Side-chain changes in a minibinder against a DUF4783 protein

The target, a DUF4783 domain-containing protein from Puia dinghuensis, or possibly one domain of it, had this sequence: MVVLTVSFVLVSLRPPLYTVDEITNAIRVGNATELSRYLDSRVDISLPEKTDTYSKIQAEMIIRDFFATNGVQNFLIKHRSSNGGGTEFCVGVLQTRNGDYRTTLFVKQKGDRQLLQELRFQTQ

The starting design, a 64-residue minibinder, had this sequence: MNEDEEDDLEAIMFLEMLIAKIEARLRAARASPGPGAEEEVEELEELLGDVKTVLERARRRAQQ

Here is the predicted structure of the unmutated complex.
Amino acid sequence: MVVLTVSFVLVSLRPPLYTVDEITNAIRVGNATELSRYLDSRVDISLPEKTDTYSKIQAEMIIRDFFATNGVQNFLIKHRSSNGGGTEFCVGVLQTRNGDYRTTLFVKQKGDRQLLQELRFQTQ
Amino acid sequence: MNEDEEDDLEAIMFLEMLIAKIEARLRAARASPGPGAEEEVEELEELLGDVKTVLERARRRAQQ
């Protein structure tokens, strides 16, 4: 009796923690420093009254001020799409002491990293 | 095509595909009116606008 042991590498589809999950968690708690880890060198930031492209350092400061000024309380995901290769689009609601903001974020694969390319906050 | 151009193209193609999916869902929702169809259409239209805005900016970044 020939016993062939098939070395079966079970591809466990244990989803890794994705960059979008880390980004949305940072947004949920209003942690601009943590969020800044995922910013690209140039990132589009849209606030209700202005939209521009910022350096990573500028974007962190702008986001920190926005979070502090509004008093972030929670973030609820409404829609999320991914291509499985690191590109993701997400829309949610940022709940703050000043009211809610519809929030759009876009994450692009860049080399072996996923980086936030766009973050928008809109009054509803 | 260099690595930056490949990354830009992938992002643009992803957003274009997402738009096509949302538009297909809109056609289906409009073709089958019923309870909840109006809300679904409104949500999909808003989502479509969000994706189109991001796509426009992705195209501009690819030109820089």
């Amino acid at each position: 009796m020939v016993v062939l042991t098939v070395s079966f590498v079970l591809v466990s589809l244990r989803p890794p923690l994705y960059t979008v999950d880390e980004i949305t968690n940072a947004i949920r708690v209003g942690n601009a420093t943590e969020l800044s880890r995922y910013l690209d060198s140039r990132v589009d930031i849209s606030l209700p009254e202005k939209t521009d492209t910022y350096s990573k350092i500028q974007a962190e400061m702008i986001i920190r001020d926005f979070f502090a000024t509004n008093g972030v309380q929670n973030f609820l995901i409404k829609h999320r799409s991914s291509n499985g290769g690191g590109t993701e689009f997400c829309v949610g609601v940022l709940q703050t002491r000043n009211g809610d903001y519809r929030t759009t974020l876009f994450v692009k694969q860049k080399g072996d990293r996923q980086l936030l390319q766009e973050l928008r906050f809109q009054t509803q | 095509m260099n690595e930056d151009e490949e990354d830009d193209l992938e992002a643009i193609m992803f957003l274009e595909m997402l738009i096509a999916k949302i538009e297909a869902r809109l056609r289906a929702a409009r073709a089958s009116p019923g309870p909840g169809a109006e809300e679904e259409v409104e949500e999909l239209e808003e989502l479509l606008g969000d994706v189109k805005t991001v796509l426009e900016r992705a195209r501009r970044r690819a030109q820089q």

The site lay mostly on the target's β-strands, where Phe89 and Phe106 offered an aromatic surface bordered by charged residues such as Asp44, Arg102, Lys108 and Glu118. Two binder helices covered it, the first contributing Ala11, Phe14, Leu15 and Leu18, and the second Leu47, Val51, Val54 and several salt bridges. All structures were computed, and every outcome was inferred from them without measurement.

In trial 1, variant V54I had lower predicted affinity than the best design so far, then the starting design. Val54 had rested against the target's Phe89 and Phe106. Isoleucine kept both partners and also reached Thr104 and Glu118, so its extra carbon may have crowded an already filled space.

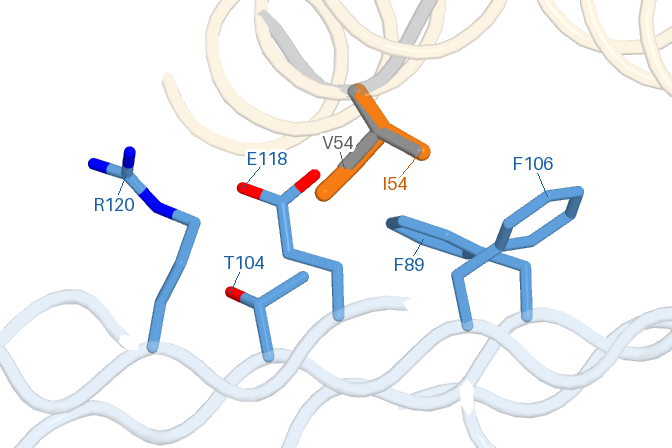
V54I near Phe89, Thr104, Phe106 and Glu118, with the old side chain gray, the new one orange and target residues blue. Throughout, dashed lines are the polar contacts of just the one model drawn; the description keeps to bonds found in a majority of the models.

With E10D/D50Q, in trial 2, binding was predicted to be poorer. The binder adopted a different pose. Asp10 took over the salt bridge to the target's Arg102 from position 50, giving up a hydrogen bond to Asn83, while Gln50 bonded to Thr87 and the Gln109 backbone. Neither mutation could be blamed individually.

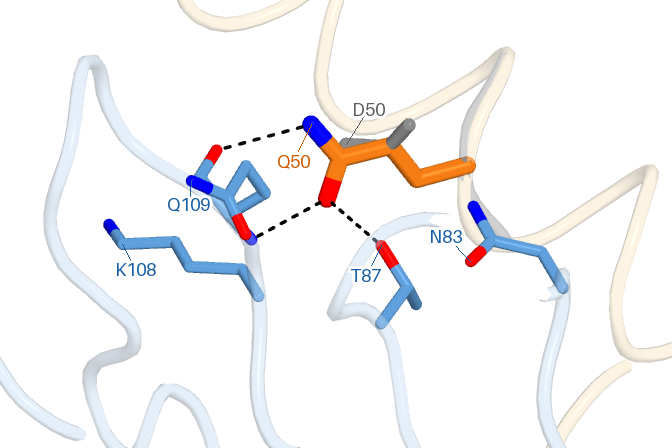
D50Q near target Thr87 and Gln109, with the old binder laid onto the new pose.

Trial 3 made A11D/R61K, which was modelled as a much weaker binder. Asp11 retained alanine's packing on the target's Phe106 and Lys108 and formed a salt bridge with that lysine, while the binder's Asp8 lost its own. Lys61 abandoned arginine's bridge to Asp44 and lay near the like-charged Lys108. A carboxylate against an aromatic ring and the broken Asp44 pairing were both plausible costs.

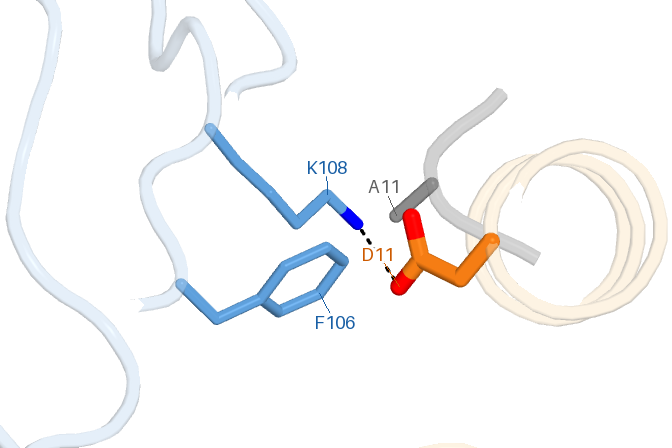
A11D beside target Phe106 and Lys108.

With E10D alone, in trial 4, recognition of the target was expected to deteriorate. Glu10 had hydrogen-bonded to Asn83 in a target loop, whereas the shorter aspartate found no lasting partner. That loss was not necessarily the cause, since aspartate also suits helices less well.

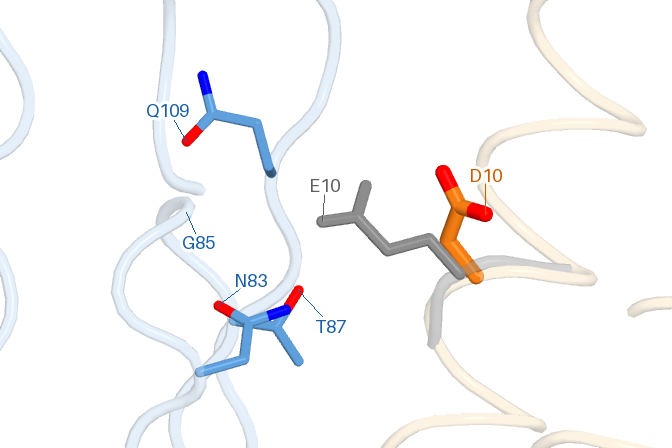
E10D near target Asn83 and Thr87.

In trial 5, variant F14Y/E46R had far lower predicted affinity. Phe14 had nestled among the target's Ser81, Ser82, Asn83, Thr87, Glu88, Phe89 and Phe106. Tyrosine hydrogen-bonded to the two serines but left Glu88 and both aromatic rings. Meanwhile, Arg46 replaced a salt bridge to the target's Arg102 with a pairing of like charges. Either change could have hurt.

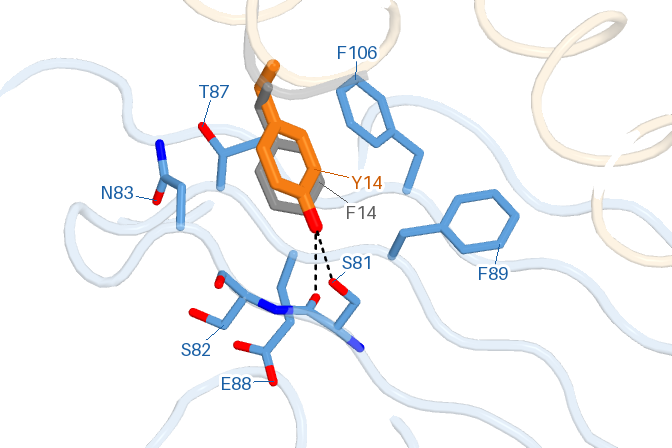
F14Y among target Ser81, Ser82, Asn83, Phe89 and Phe106.

When L18I was made in trial 6, modelled binding was poorer. Leu18 had touched the target's Ser81 and Phe89, but isoleucine, which branches closer to the backbone, met only Ser81. The binder's Leu47 picked up a contact with Phe89, apparently without making up the difference.

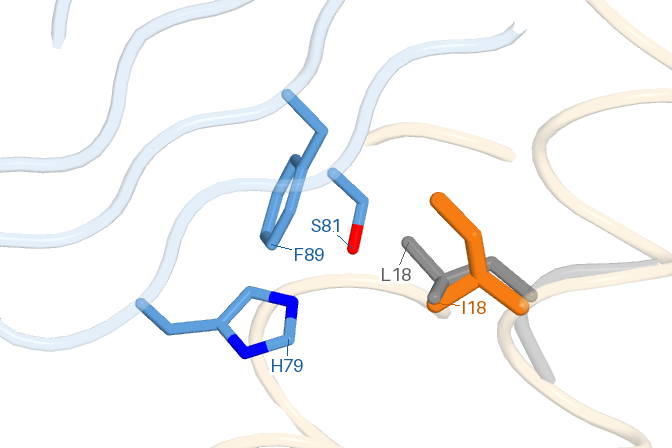
L18I near target Ser81 and Phe89.

The V54L variant of trial 7 was predicted to be a much weaker binder than the best design so far. Leucine preserved valine's contacts with the target's Phe89 and Phe106 and extended to Glu118. With isoleucine also disfavored, the likely explanation was that this position had room for valine and little more.

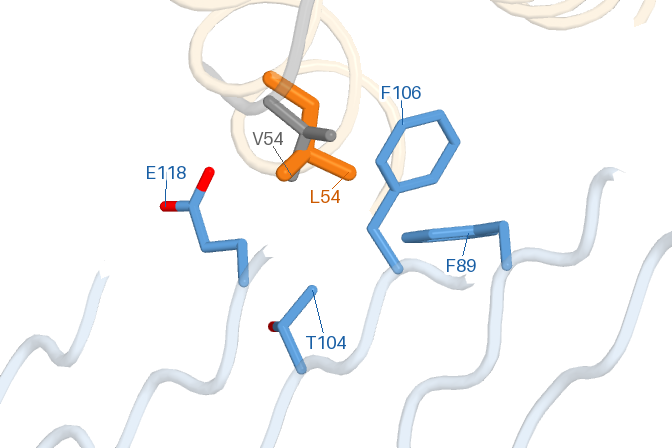
V54L against target Phe89, Phe106 and Glu118.

Under V51K, in trial 8, predicted recognition deteriorated sharply. Val51 had lain against the target's Phe89, and with lysine there the binder could not be placed reliably. A long, charged side chain was probably hard to accommodate on this nonpolar surface.

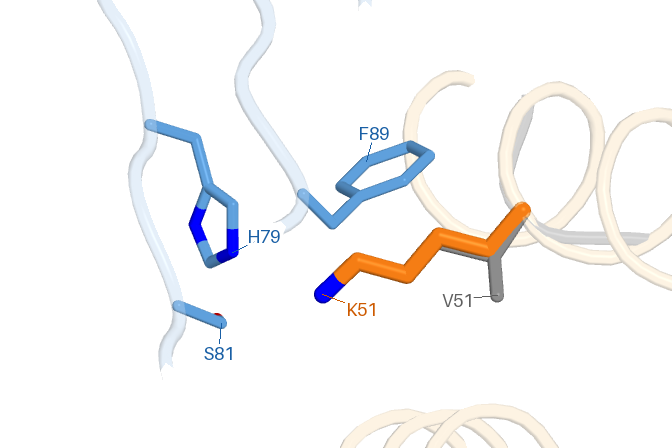
V51K near target His79 and Phe89, with the variant laid onto the earlier design's pose.

In trial 9, variant E3I had lower computed affinity. Glu3, near the start of the first helix, had made no persistent contact, and isoleucine only grazed the target's Gly111. These contacts did not explain the decline.

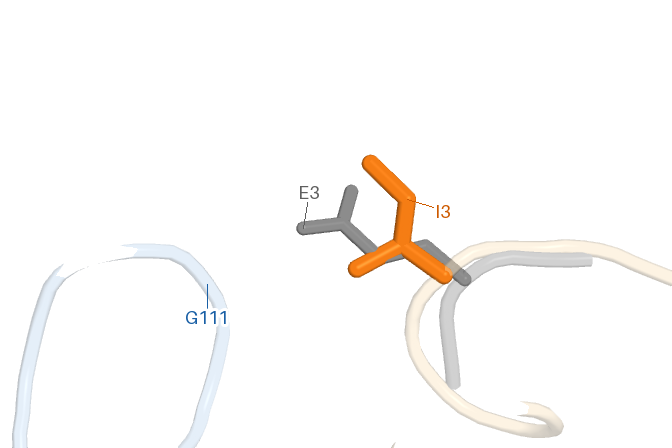
E3I near target Gly111.

With A11Y, in trial 10, binding was expected to be much poorer. Alanine had fitted against the target's Phe106 and Lys108, but tyrosine retained only Phe106. Lys108 exchanged the binder's Asp8 for Glu10 as its salt-bridge partner, and the binder's Phe14 and Thr53 lost touch with Glu88 and Arg120, respectively. This rearrangement suggested that the ring was too bulky.

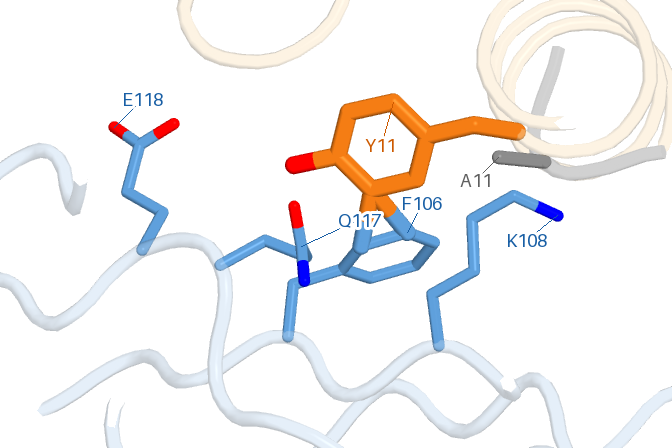
A11Y beside target Phe106 and Lys108.

Trial 11 made F14A/V54K, a far weaker binder by prediction. No dependable pose emerged. Alanine removed the ring that had spanned the target from Ser81 to Phe106, and lysine put a charge where valine had met Phe89 and Phe106. Both changes plausibly disrupted the hydrophobic center, though their effects could not be separated.

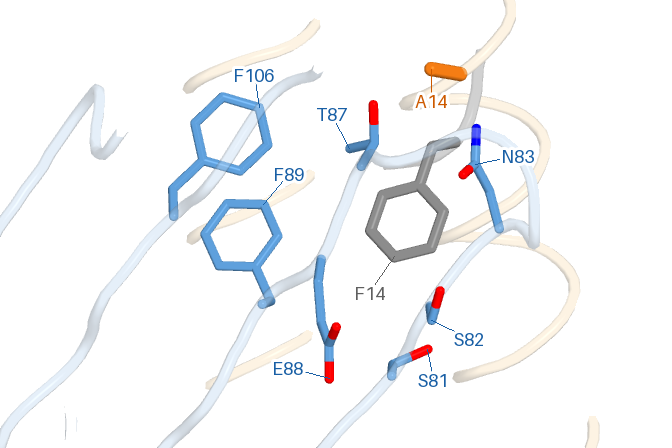
F14A with target Ser81, Asn83, Phe89 and Phe106.

With L15K/L47I, in trial 12, recognition was predicted to deteriorate greatly. Lys15 still touched the target's Phe106 and Ile47 still touched His79, as the leucines had, but the binder's Val54 lost Phe89. A charge beside the aromatic patch or altered branching at position 47 could have disturbed the fit.

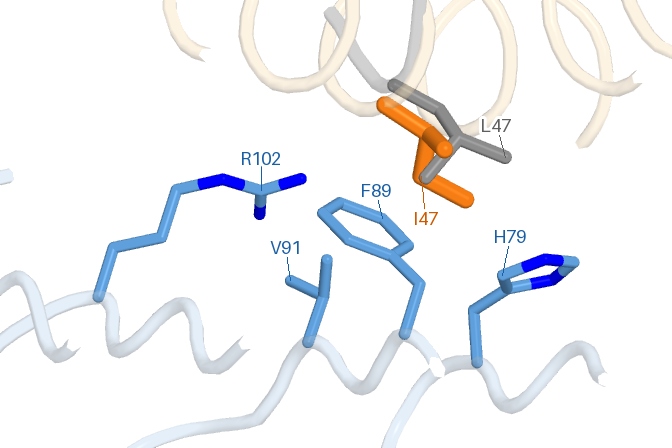
L47I near target His79 and Phe89.

In trial 13, variant L15A had much lower predicted affinity. Alanine was too short to maintain leucine's packing on the target's Phe106. The binder's Leu47 and Asp50 gained contacts with Phe89, yet the outcome suggested that these were no substitute for covering Phe106.

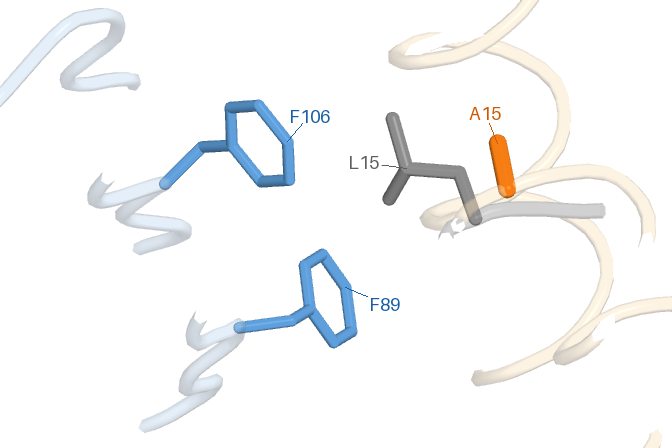
L15A near target Phe89 and Phe106.

When E10K was made in trial 14, binding was predicted to be better, and this variant became the best design so far. Lysine gave up the hydrogen bond to the target's Asn83 and found no regular partner. The binder's Leu47 gained Phe89, but that had also happened in weaker variants, so the contacts did not explain the gain. Since Asp10 and Lys10 both lacked the Asn83 bond, charge or helix preference may have mattered more, with lysine perhaps stabilizing this acidic helix.

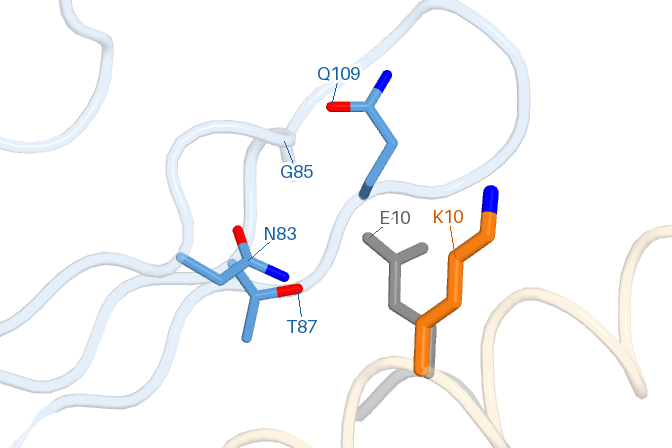
E10K near target Asn83 and Thr87.

Added to E10K in trial 15, A11R/D50S gave a weaker predicted binder. Arg11 stayed on the target's Phe106, left Lys108 and formed salt bridges with Asp44 and Glu118, while the binder's Glu3 and Asp7 paired with Lys110 and Lys108, respectively. Ser50 reduced the salt bridge with Arg102 to a hydrogen bond. Bulk at position 11 or the lost charge at position 50 may have outweighed the new pairings.

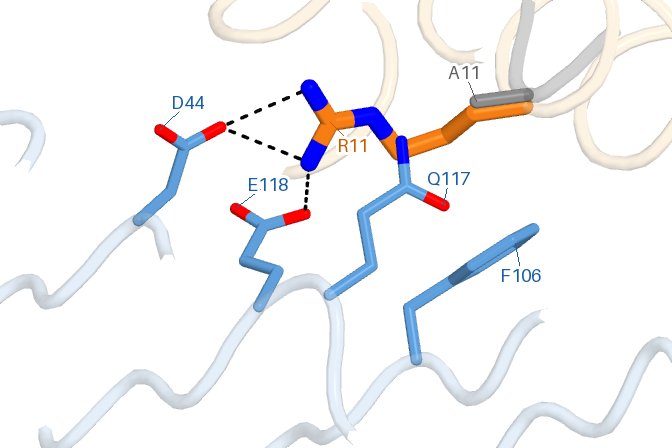
A11R near target Asp44, Phe106 and Glu118, with the old binder laid onto the new pose.

With D7S/A11S added to E10K in trial 16, recognition was expected to improve, and both mutations were kept. Asp7 had hydrogen-bonded to the backbone of the target's Gly111, whereas Ser7 bonded to the Gln109 backbone and lay against Lys110. Ser11 kept Phe106 but not Lys108, which also lost its bridge to the binder's Asp8. The binder's Glu3 settled against Lys110 and Gly111, and Asp4 formed a salt bridge with Lys110. Small side chains may have let this end of the helix seat better, although neither serine was tried alone.

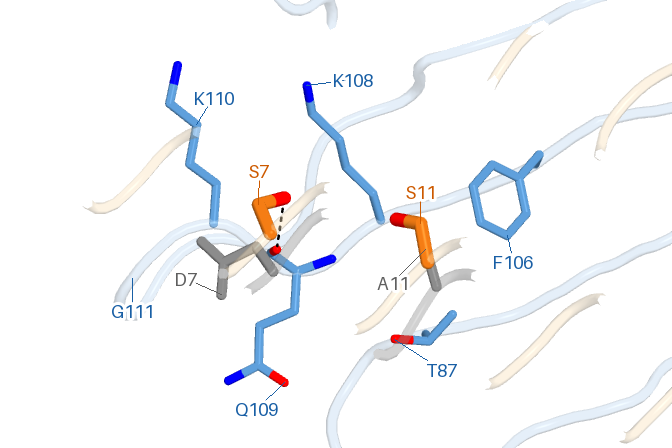
D7S/A11S near target Phe106, Gln109, Lys110 and Gly111.

The best design overall was therefore D7S/E10K/A11S. It was predicted to bind far better than the starting design, with a confidently modelled interface, and had this sequence: MNEDEESDLKSIMFLEMLIAKIEARLRAARASPGPGAEEEVEELEELLGDVKTVLERARRRAQQ

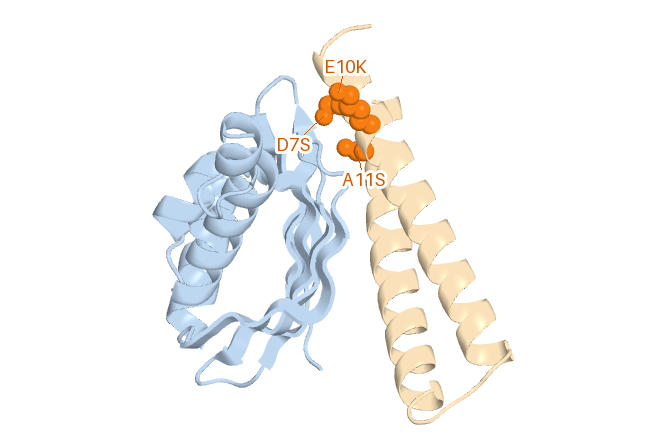
The final complex, with the target pale blue, the binder pale orange and side chains that differ from the start as orange spheres.

For this target, the predictions favored a closely fitted hydrophobic cover over Phe89 and Phe106, built from phenylalanine at binder position 14, leucine at 15 and 18, and valine at 51 and 54, with Leu47 against the target's His79. Enlarging position 54, shortening 15, changing the branching at 18 or placing a charge at 51 was disfavored, as was an aromatic ring at 11.

At the rim, the favored designs kept Glu46 and Asp50 opposite the target's Arg102, Arg57 opposite Glu118 and Arg61 opposite Asp44, though none of these pairs was tested in isolation. The predictions also preferred lysine to an acid at position 10, and small serines together at 7 and 11, with the start of the helix resting along the target's Gln109 to Gly111. They gave little support to adding polar contacts at the expense of the central fit.